Client: This site on a putative LysR-type transcriptional regulator from Shigella is mostly helical, and it mixes acidic and polar side chains with greasy ones. How does a nanobody cover the greasy parts without stranding the polar groups away from water?

The target: MLNSWPLAKDLQVLVEIVHSGSFSAAAATLGQTPAFVTKRIQILENTLATTLLNRSARGVVLTESGQRCYEHALEILTQYQRLVDDVTQIKRARRG

The starting nanobody: EVQLVESGGGLVQAGGSLRLSCVASGITFDDGAMAWYRQPPGNERDWVATIHKDDTYYADSVKGRFTVSRDNAKNTLYLQMNSLEPEDTATYYCWDYRNGIWGQGTLVTVSS

Co-folded model of the target and the binder:
């Protein structure tokens, strides 16, 4: 049982780490420091009560829970973008 | 034995198109996430596109030009690359997130 919901921005951080392959590269893409990125992942892992990523000499590796989280995060973030697009742009209704 | 084999790379002029394939053996594709990455000469691998179930996701640099797709019956992942630019020159790899394996890569060279 979660005491709070995972933040969309923390799911975004996870996705960027997976795509860029490192915390420092993800931080650069997000316009943030590596310390910020590390903290957001720690918060996400605490919120979900599980480890999502391991660091190794070979880079960042997803745990089994991490892979599930990544797959859901892609879907959730897509729905967030749809929400923003649908609510904020009257011209999108004229395309439908 | 699980293997991913990329093919379809080659030399193409800027503005041209190529279609890459990644064939799996030793597994049957499911709805799990798979991706294309690329490694430009002398640089790190960059994420290009991910497909999960029927949903597709793209890096900003390729959005609108590249299309990822998959045919589970043929155990094949595809990347259609259109409007190619010299900065697209790289070795392209497929990646299976569920099994944690890379393909061997196929070289794409885009000349100006």
């Amino acid at each position: 049982m979660l005491n709070s919901w995972p933040l969309a921005k923390d799911l975004q951080v996870l996705v960027e780490i997976v795509h860029s392959g490192s915390f420092s590269a993800a931080a650069a893409t997000l316009g943030q420091t590596p310390a910020f990125v590390t903290k957001r992942i720690q918060i996400l892992e605490n919120t979900l009560a599980t480890t999502l990523l391991n660091r190794s000499a070979r880079g960042v590796v997803l745990t089994e829970s991490g892979q599930r989280c990544y797959e859901h995060a892609l879907e959730i973030l897509t729905q967030y973008q749809r929400l923003v697009d649908d609510v904020t742009q009257i011209k999108r209704a004229r395309r439908g | 034995e699980v293997q991913l084999v990329e093919s379809g790379g080659g030399l193409v002029q800027a503005g041209g198109s190529l279609r890459l394939s990644c064939v799996a053996s030793g597994i049957t594709f499911d709805d799990g996430a798979m991706a294309w990455y690329r490694q430009p000469p002398g640089n790190e691998r960059d994420w290009v596109a991910t497909i999960h179930k029927d949903d597709t996701y793209y890096a900003d640099s390729v959005k609108g030009r590249f299309t990822v797709s998959r045919d589970n019956a043929k155990n094949t992942l595809y990347l259609q690359m259109n409007s190619l630019e010299p900065e697209d020159t790289a070795t392209y790899y497929c990646w299976d997130y569920r099994n944690g394996i890379w393909g061997q890569g196929t070289l794409v060279t885009v000349s100006s």

Consultant: Such a surface generally calls for both snug packing and hydrogen-bond partners. All structures and binding effects here are computed predictions, not measurements. Numbering is sequential along each chain, with no antibody scheme.

Client: Take binder mutations T50→D + Y57→K + Y97→S. In CDR2, T50 hydrogen-bonds to target Y70 and Y57 rests on target L74. In CDR3, Y97 contacts target V18, Q67 and Y70, hydrogen-bonding to the last two. Which way does affinity move?

Consultant: Sharply downward, by prediction, with no reliable binding pose. Disturbing all those contacts while adding two charges is probably too much.

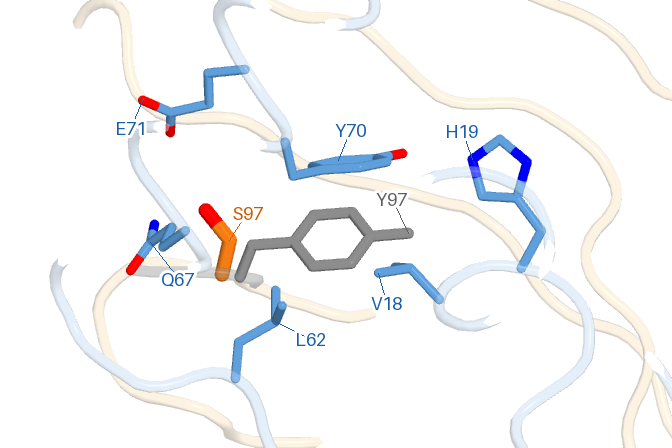
Y97→S overlaid on the earlier pose near target V18, Q67 and Y70, with the old side chain gray, the new orange and target residues blue. In every panel, a dashed line is a polar contact in that particular model; the text goes by what most predictions agree on, which may be fewer bonds.

Client: What is expected of T50→S + Y97→L + R98→M against the start? The additional position, R98 in CDR3, sits near the likewise positive target R68.

Consultant: Binding is likely much impaired, and no clear pose emerges. Any relief from repulsion may be outweighed by disturbed contacts with target Y70.

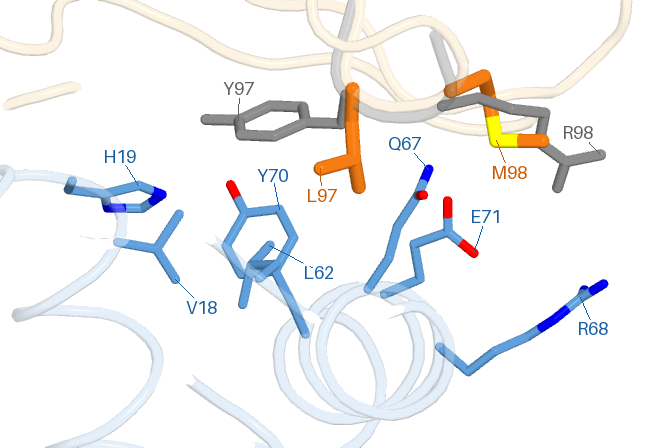
Y97→L + R98→M overlaid on the earlier pose near target Q67, R68 and Y70.

Client: With Y97→I alone, removing the ring beside target V18, Q67 and Y70, does the binder hold on differently?

Consultant: Yes, it is predicted to hold better, and this becomes the running best. I97 retains only packing against target Y70, but framework Y37 now meets target H19, and T50 meets target L74. The smaller side chain may let the binder settle differently, although its D55 also approaches target E75.

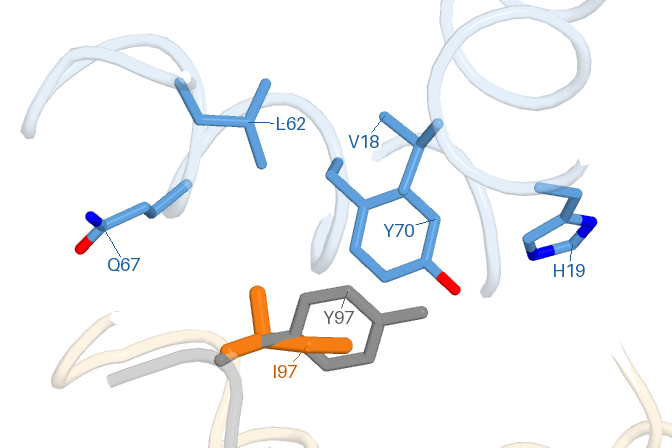
Y97→I beside target V18, Q67 and Y70.

Client: Does D55→I, replacing that CDR2 acid near the acidic target E75, undermine the running best?

Consultant: No, it keeps pace in the predictions, but is not carried forward. I55 only grazes target E75, and the repulsion it removes probably costs little.

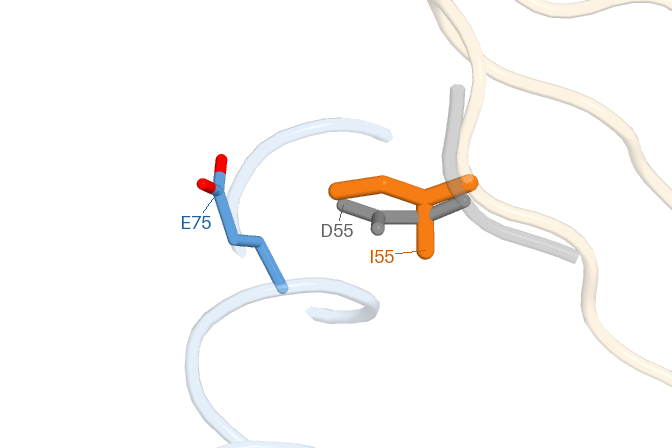
D55→I beside target E75.

Client: Does G32→R + A33→K + R98→S give better affinity? In CDR1, G32 brushes target E71, while A33 packs against it and makes a backbone hydrogen bond. R98 now forms a salt bridge to the same glutamate.

Consultant: No, far poorer predicted affinity, without a dependable pose. Positive charges might seem to suit a glutamate, but these long chains may crowd it, and serine cannot keep the salt bridge.

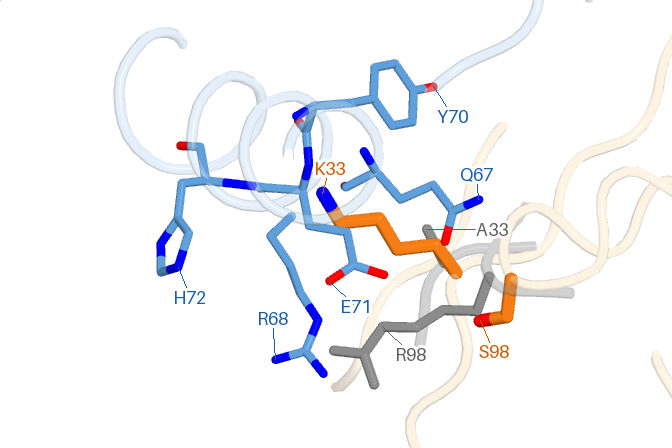
A33→K + R98→S overlaid on the earlier pose near target R68 and E71.

Client: Is G32→H + T50→N + Y57→N an upgrade or a downgrade? G32 skims target E71, T50 bonds to target Y70, and both T50 and Y57 touch target L74.

Consultant: A large computed downgrade, with the placement uncertain. Polar asparagines are plausibly poor cover for a leucine, though no mutation is isolated here.

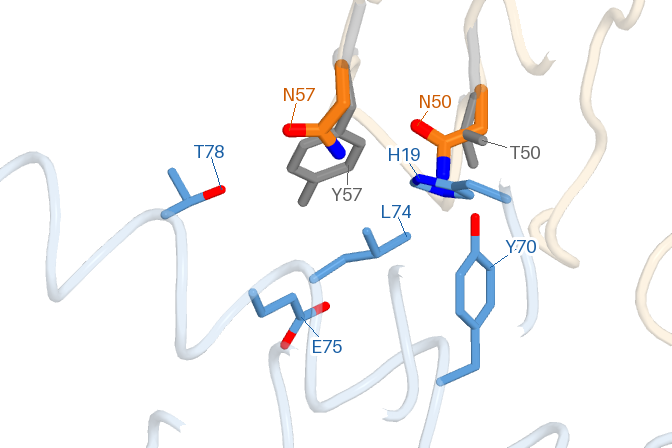
T50→N + Y57→N overlaid on the earlier pose near target Y70 and L74.

Client: Where does affinity go with A33→R + T50→M + I97→R? A33 lies against target E71, and the other two contact target Y70.

Consultant: Far down, the predictions say, and no convincing complex forms. All three side chains grow, so crowding is a reasonable guess.

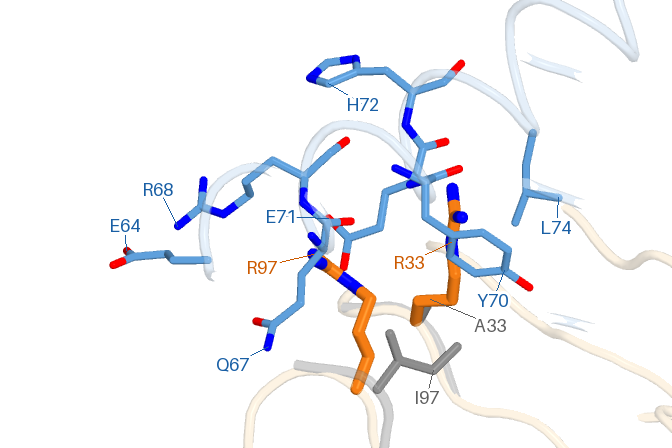
A33→R + I97→R overlaid on the earlier pose near target Y70 and E71.

Client: What is the expected outcome of Y57→L, exchanging the ring on target L74 for a smaller greasy group?

Consultant: Likely severe impairment, with no trustworthy pose. Since this is a single mutation, greasiness alone appears insufficient here. Tyrosine's reach, flat face or hydroxyl may matter.

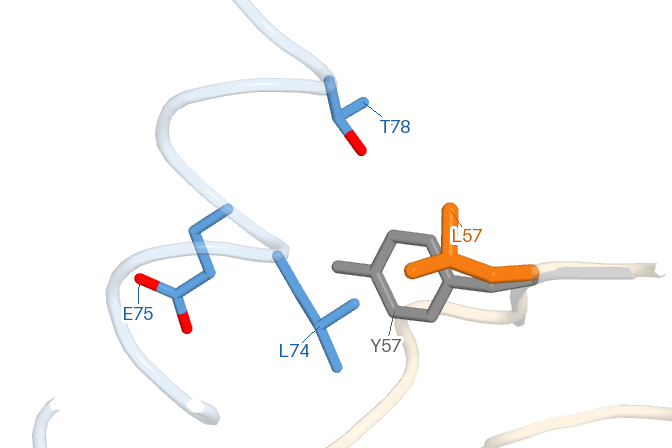
Y57→L overlaid on the earlier pose near target L74, E75 and T78.

Client: I97 leans on target Y70. Does I97→F change the binder's hold?

Consultant: Yes, it loses much of its modelled hold and has no assured pose. Perhaps phenylalanine restores the original tyrosine's bulk without a hydroxyl to compensate.

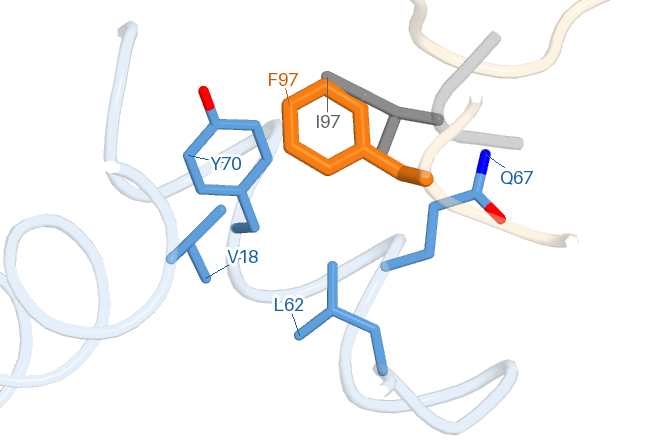
I97→F beside target Q67 and Y70.

Client: W95 in CDR3 rests against target V18. Does W95→T undermine what the running best does well?

Consultant: Yes, predicted binding weakens. T95 makes no lasting contact, and binder R98 loses its salt bridge to target E71. The large ring may both cover the target and support the loop.

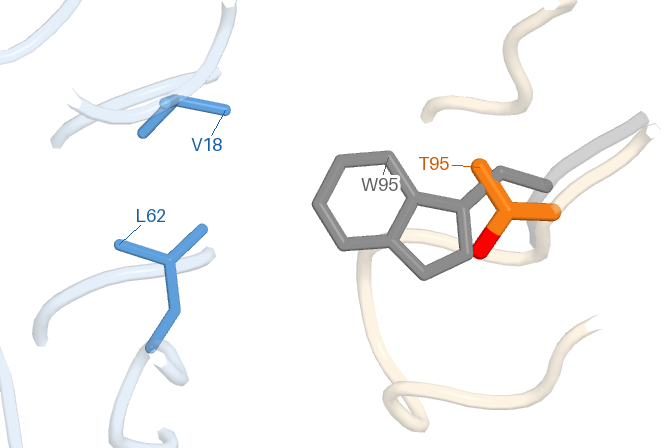
W95→T beside target V18 and L62.

Client: H52 in CDR2 lies against target E71. Does H52→R bring better affinity?

Consultant: No, computed affinity is much poorer, and the pose is unresolved. Despite the nearby acids, arginine may have the wrong shape for a space occupied by a compact ring.

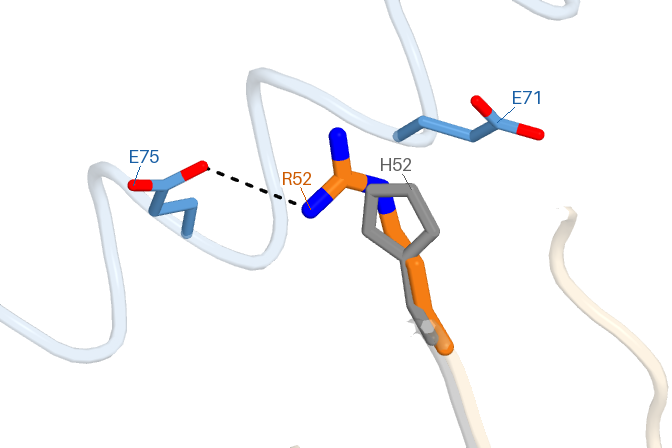
H52→R beside target E71 and E75.

Client: Upgrade or downgrade for A33→P + H52→F + Y57→L? The first two positions contact target E71, the third target L74.

Consultant: A steep predicted downgrade, lacking a reliable pose. Y57→L is damaging by itself, and proline removes a backbone hydrogen-bond donor, so this trial says little about F52.

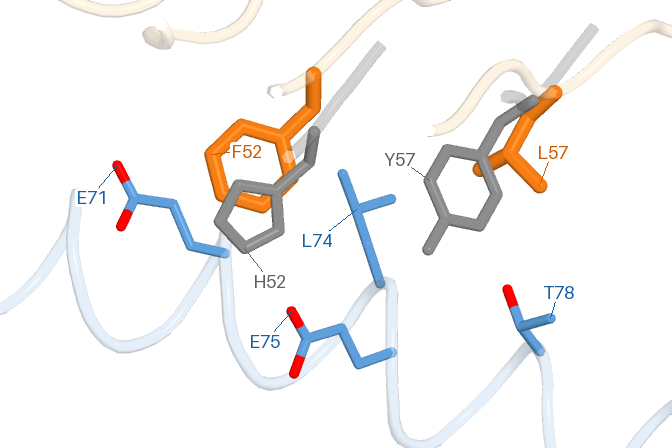
H52→F + Y57→L beside target E71, L74 and E75.

Client: Which direction does affinity take with H52→N + Y57→W + I97→L? The old residues touch target E71, L74 and Y70, respectively.

Consultant: Strongly downward in the model, with no settled placement. Tryptophan may be too large at 57, but either companion mutation could contribute.

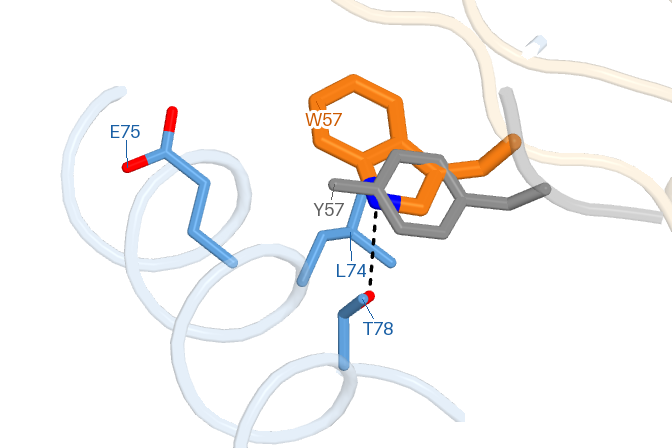
Y57→W beside target L74, E75 and T78.

Client: What should we expect from H52→N + K53→Y + Y57→W? This keeps I97 and changes CDR2's K53, which only just reaches target E75.

Consultant: Binding is likely far below the running best, again without a credible pose. Suspicion falls on the shared mutations at 52 and 57, though neither is tested alone.

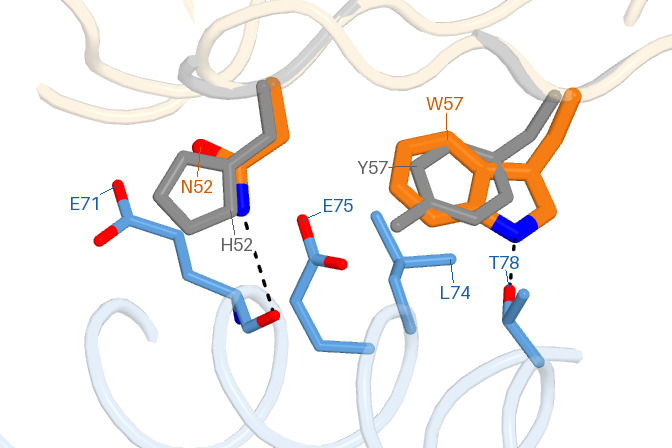
H52→N + Y57→W beside target E71, L74 and T78.

Client: Does the binder hold differently with H52→F + D55→I + I97→N? H52 touches target E71, D55 is near target E75, and I97 touches target Y70.

Consultant: Yes, its predicted hold improves, making this the running best. F52 spans target E71 and E75, while I55 has no stable contact. N97 packs against target Q67 and Y70, and makes two backbone-involving hydrogen bonds with Q67 and another bond to E71. Binder W95 gains contact with target Y70, while T50 leaves target L74.

An amide both donates and accepts hydrogen bonds, which seems to suit this polar patch. D55→I alone changes little, so F52, N97 or both probably account for the gain.

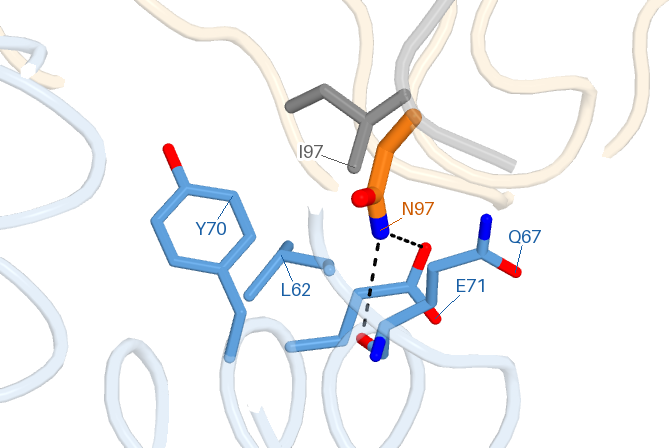
I97→N beside target Q67, Y70 and E71.

Client: Does D54→E + I55→T + G100→S undermine that design? Neither CDR2 residue touches the target consistently, and G100 in CDR3 grazes target Q67.

Consultant: No, it is predicted to build on it, and becomes the running best. E54 and T55 still lack steady contacts, and S100 merely brushes target V61 and Q67. The contacts do not explain this gain.

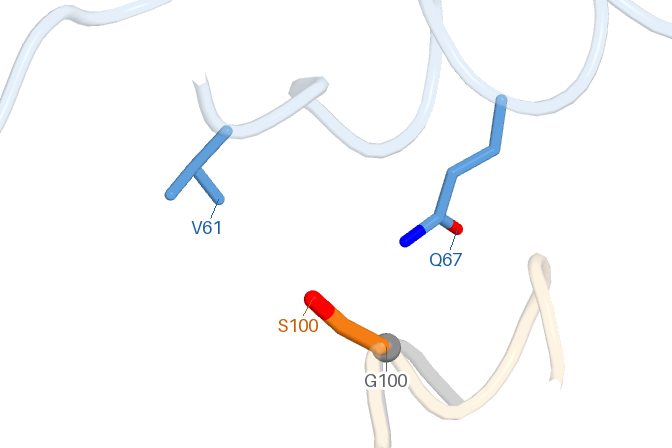
G100→S beside target V61 and Q67.

Client: Does N97→S, shortening the residue that bonds to target Q67 and E71, give better affinity?

Consultant: No, poorer expected affinity. S97 keeps only a backbone bond to target Q67, probably because serine cannot span the patch. Binder T50 and W95 gain some packing, but K53 and R98 lose theirs against target E75 and E71, and Y57 loses a hydrogen bond to target T78.

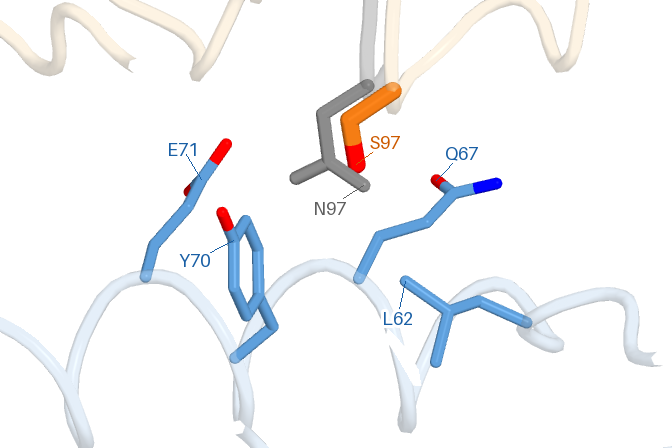
N97→S beside target Q67, Y70 and E71.

Client: Is K53→M + Y57→S + N97→H an upgrade or a downgrade? K53 forms a salt bridge with target E75, Y57 contacts target L74 and T78, and N97 links target Q67 and E71.

Consultant: A major predicted downgrade, with no dependable pose. Giving up the charge, the tyrosine ring and the amide together probably removes too many anchors.

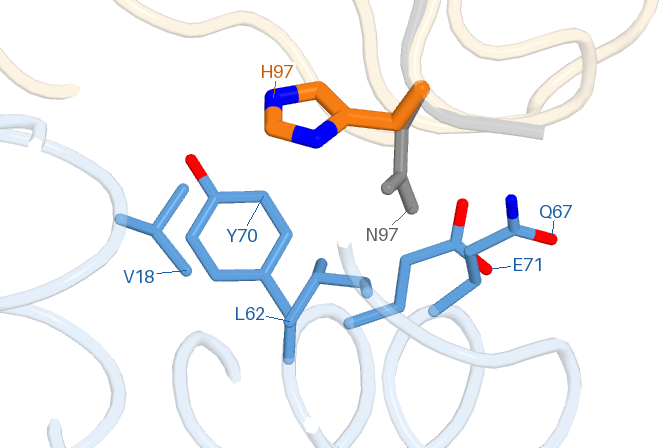
N97→H overlaid on the earlier pose near target Q67, Y70 and E71.

Client: Which design is best overall?

Consultant: The one carrying H52→F + D54→E + D55→T + Y97→N + G100→S relative to the start. It is predicted to bind far better, with a confidently modelled interface.

Its sequence: EVQLVESGGGLVQAGGSLRLSCVASGITFDDGAMAWYRQPPGNERDWVATIFKETTYYADSVKGRFTVSRDNAKNTLYLQMNSLEPEDTATYYCWDNRNSIWGQGTLVTVSS

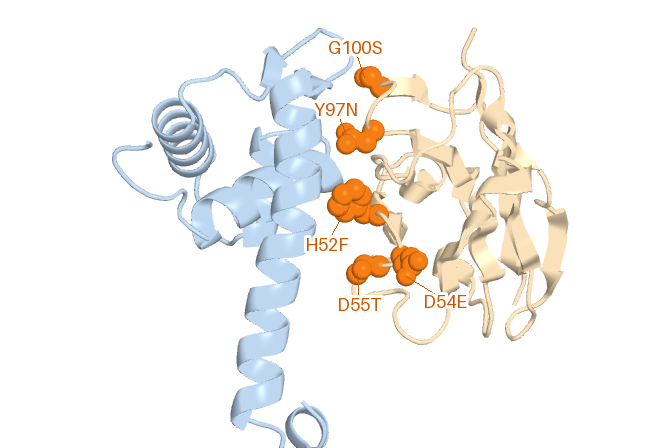
The whole final complex, with the target pale blue, the binder pale orange and side chains that differ from the start as orange spheres.

Client: So what does this target want from a binder?

Consultant: The predictions favor a compact amide at binder position 97, against target Q67, Y70 and E71, with T50 and the bulky W95 also engaging target Y70. They favor a small A33 and a ring at 52 beside target E71, and tyrosine at 57 to cover target L74 and bond to target T78. Binder K53 and R98 supply salt bridges to target E75 and E71, while framework Y37 and W47 cover target H19, Y37 also bonding to the backbone of target V18.

Single mutations argue against leucine at 57, threonine at 95, arginine at 52, and phenylalanine or serine at 97. Combined mutations suggest, less firmly, avoiding long basic residues at 33. Even beside this target's glutamates, positive charge seems useful only where the side chain fits.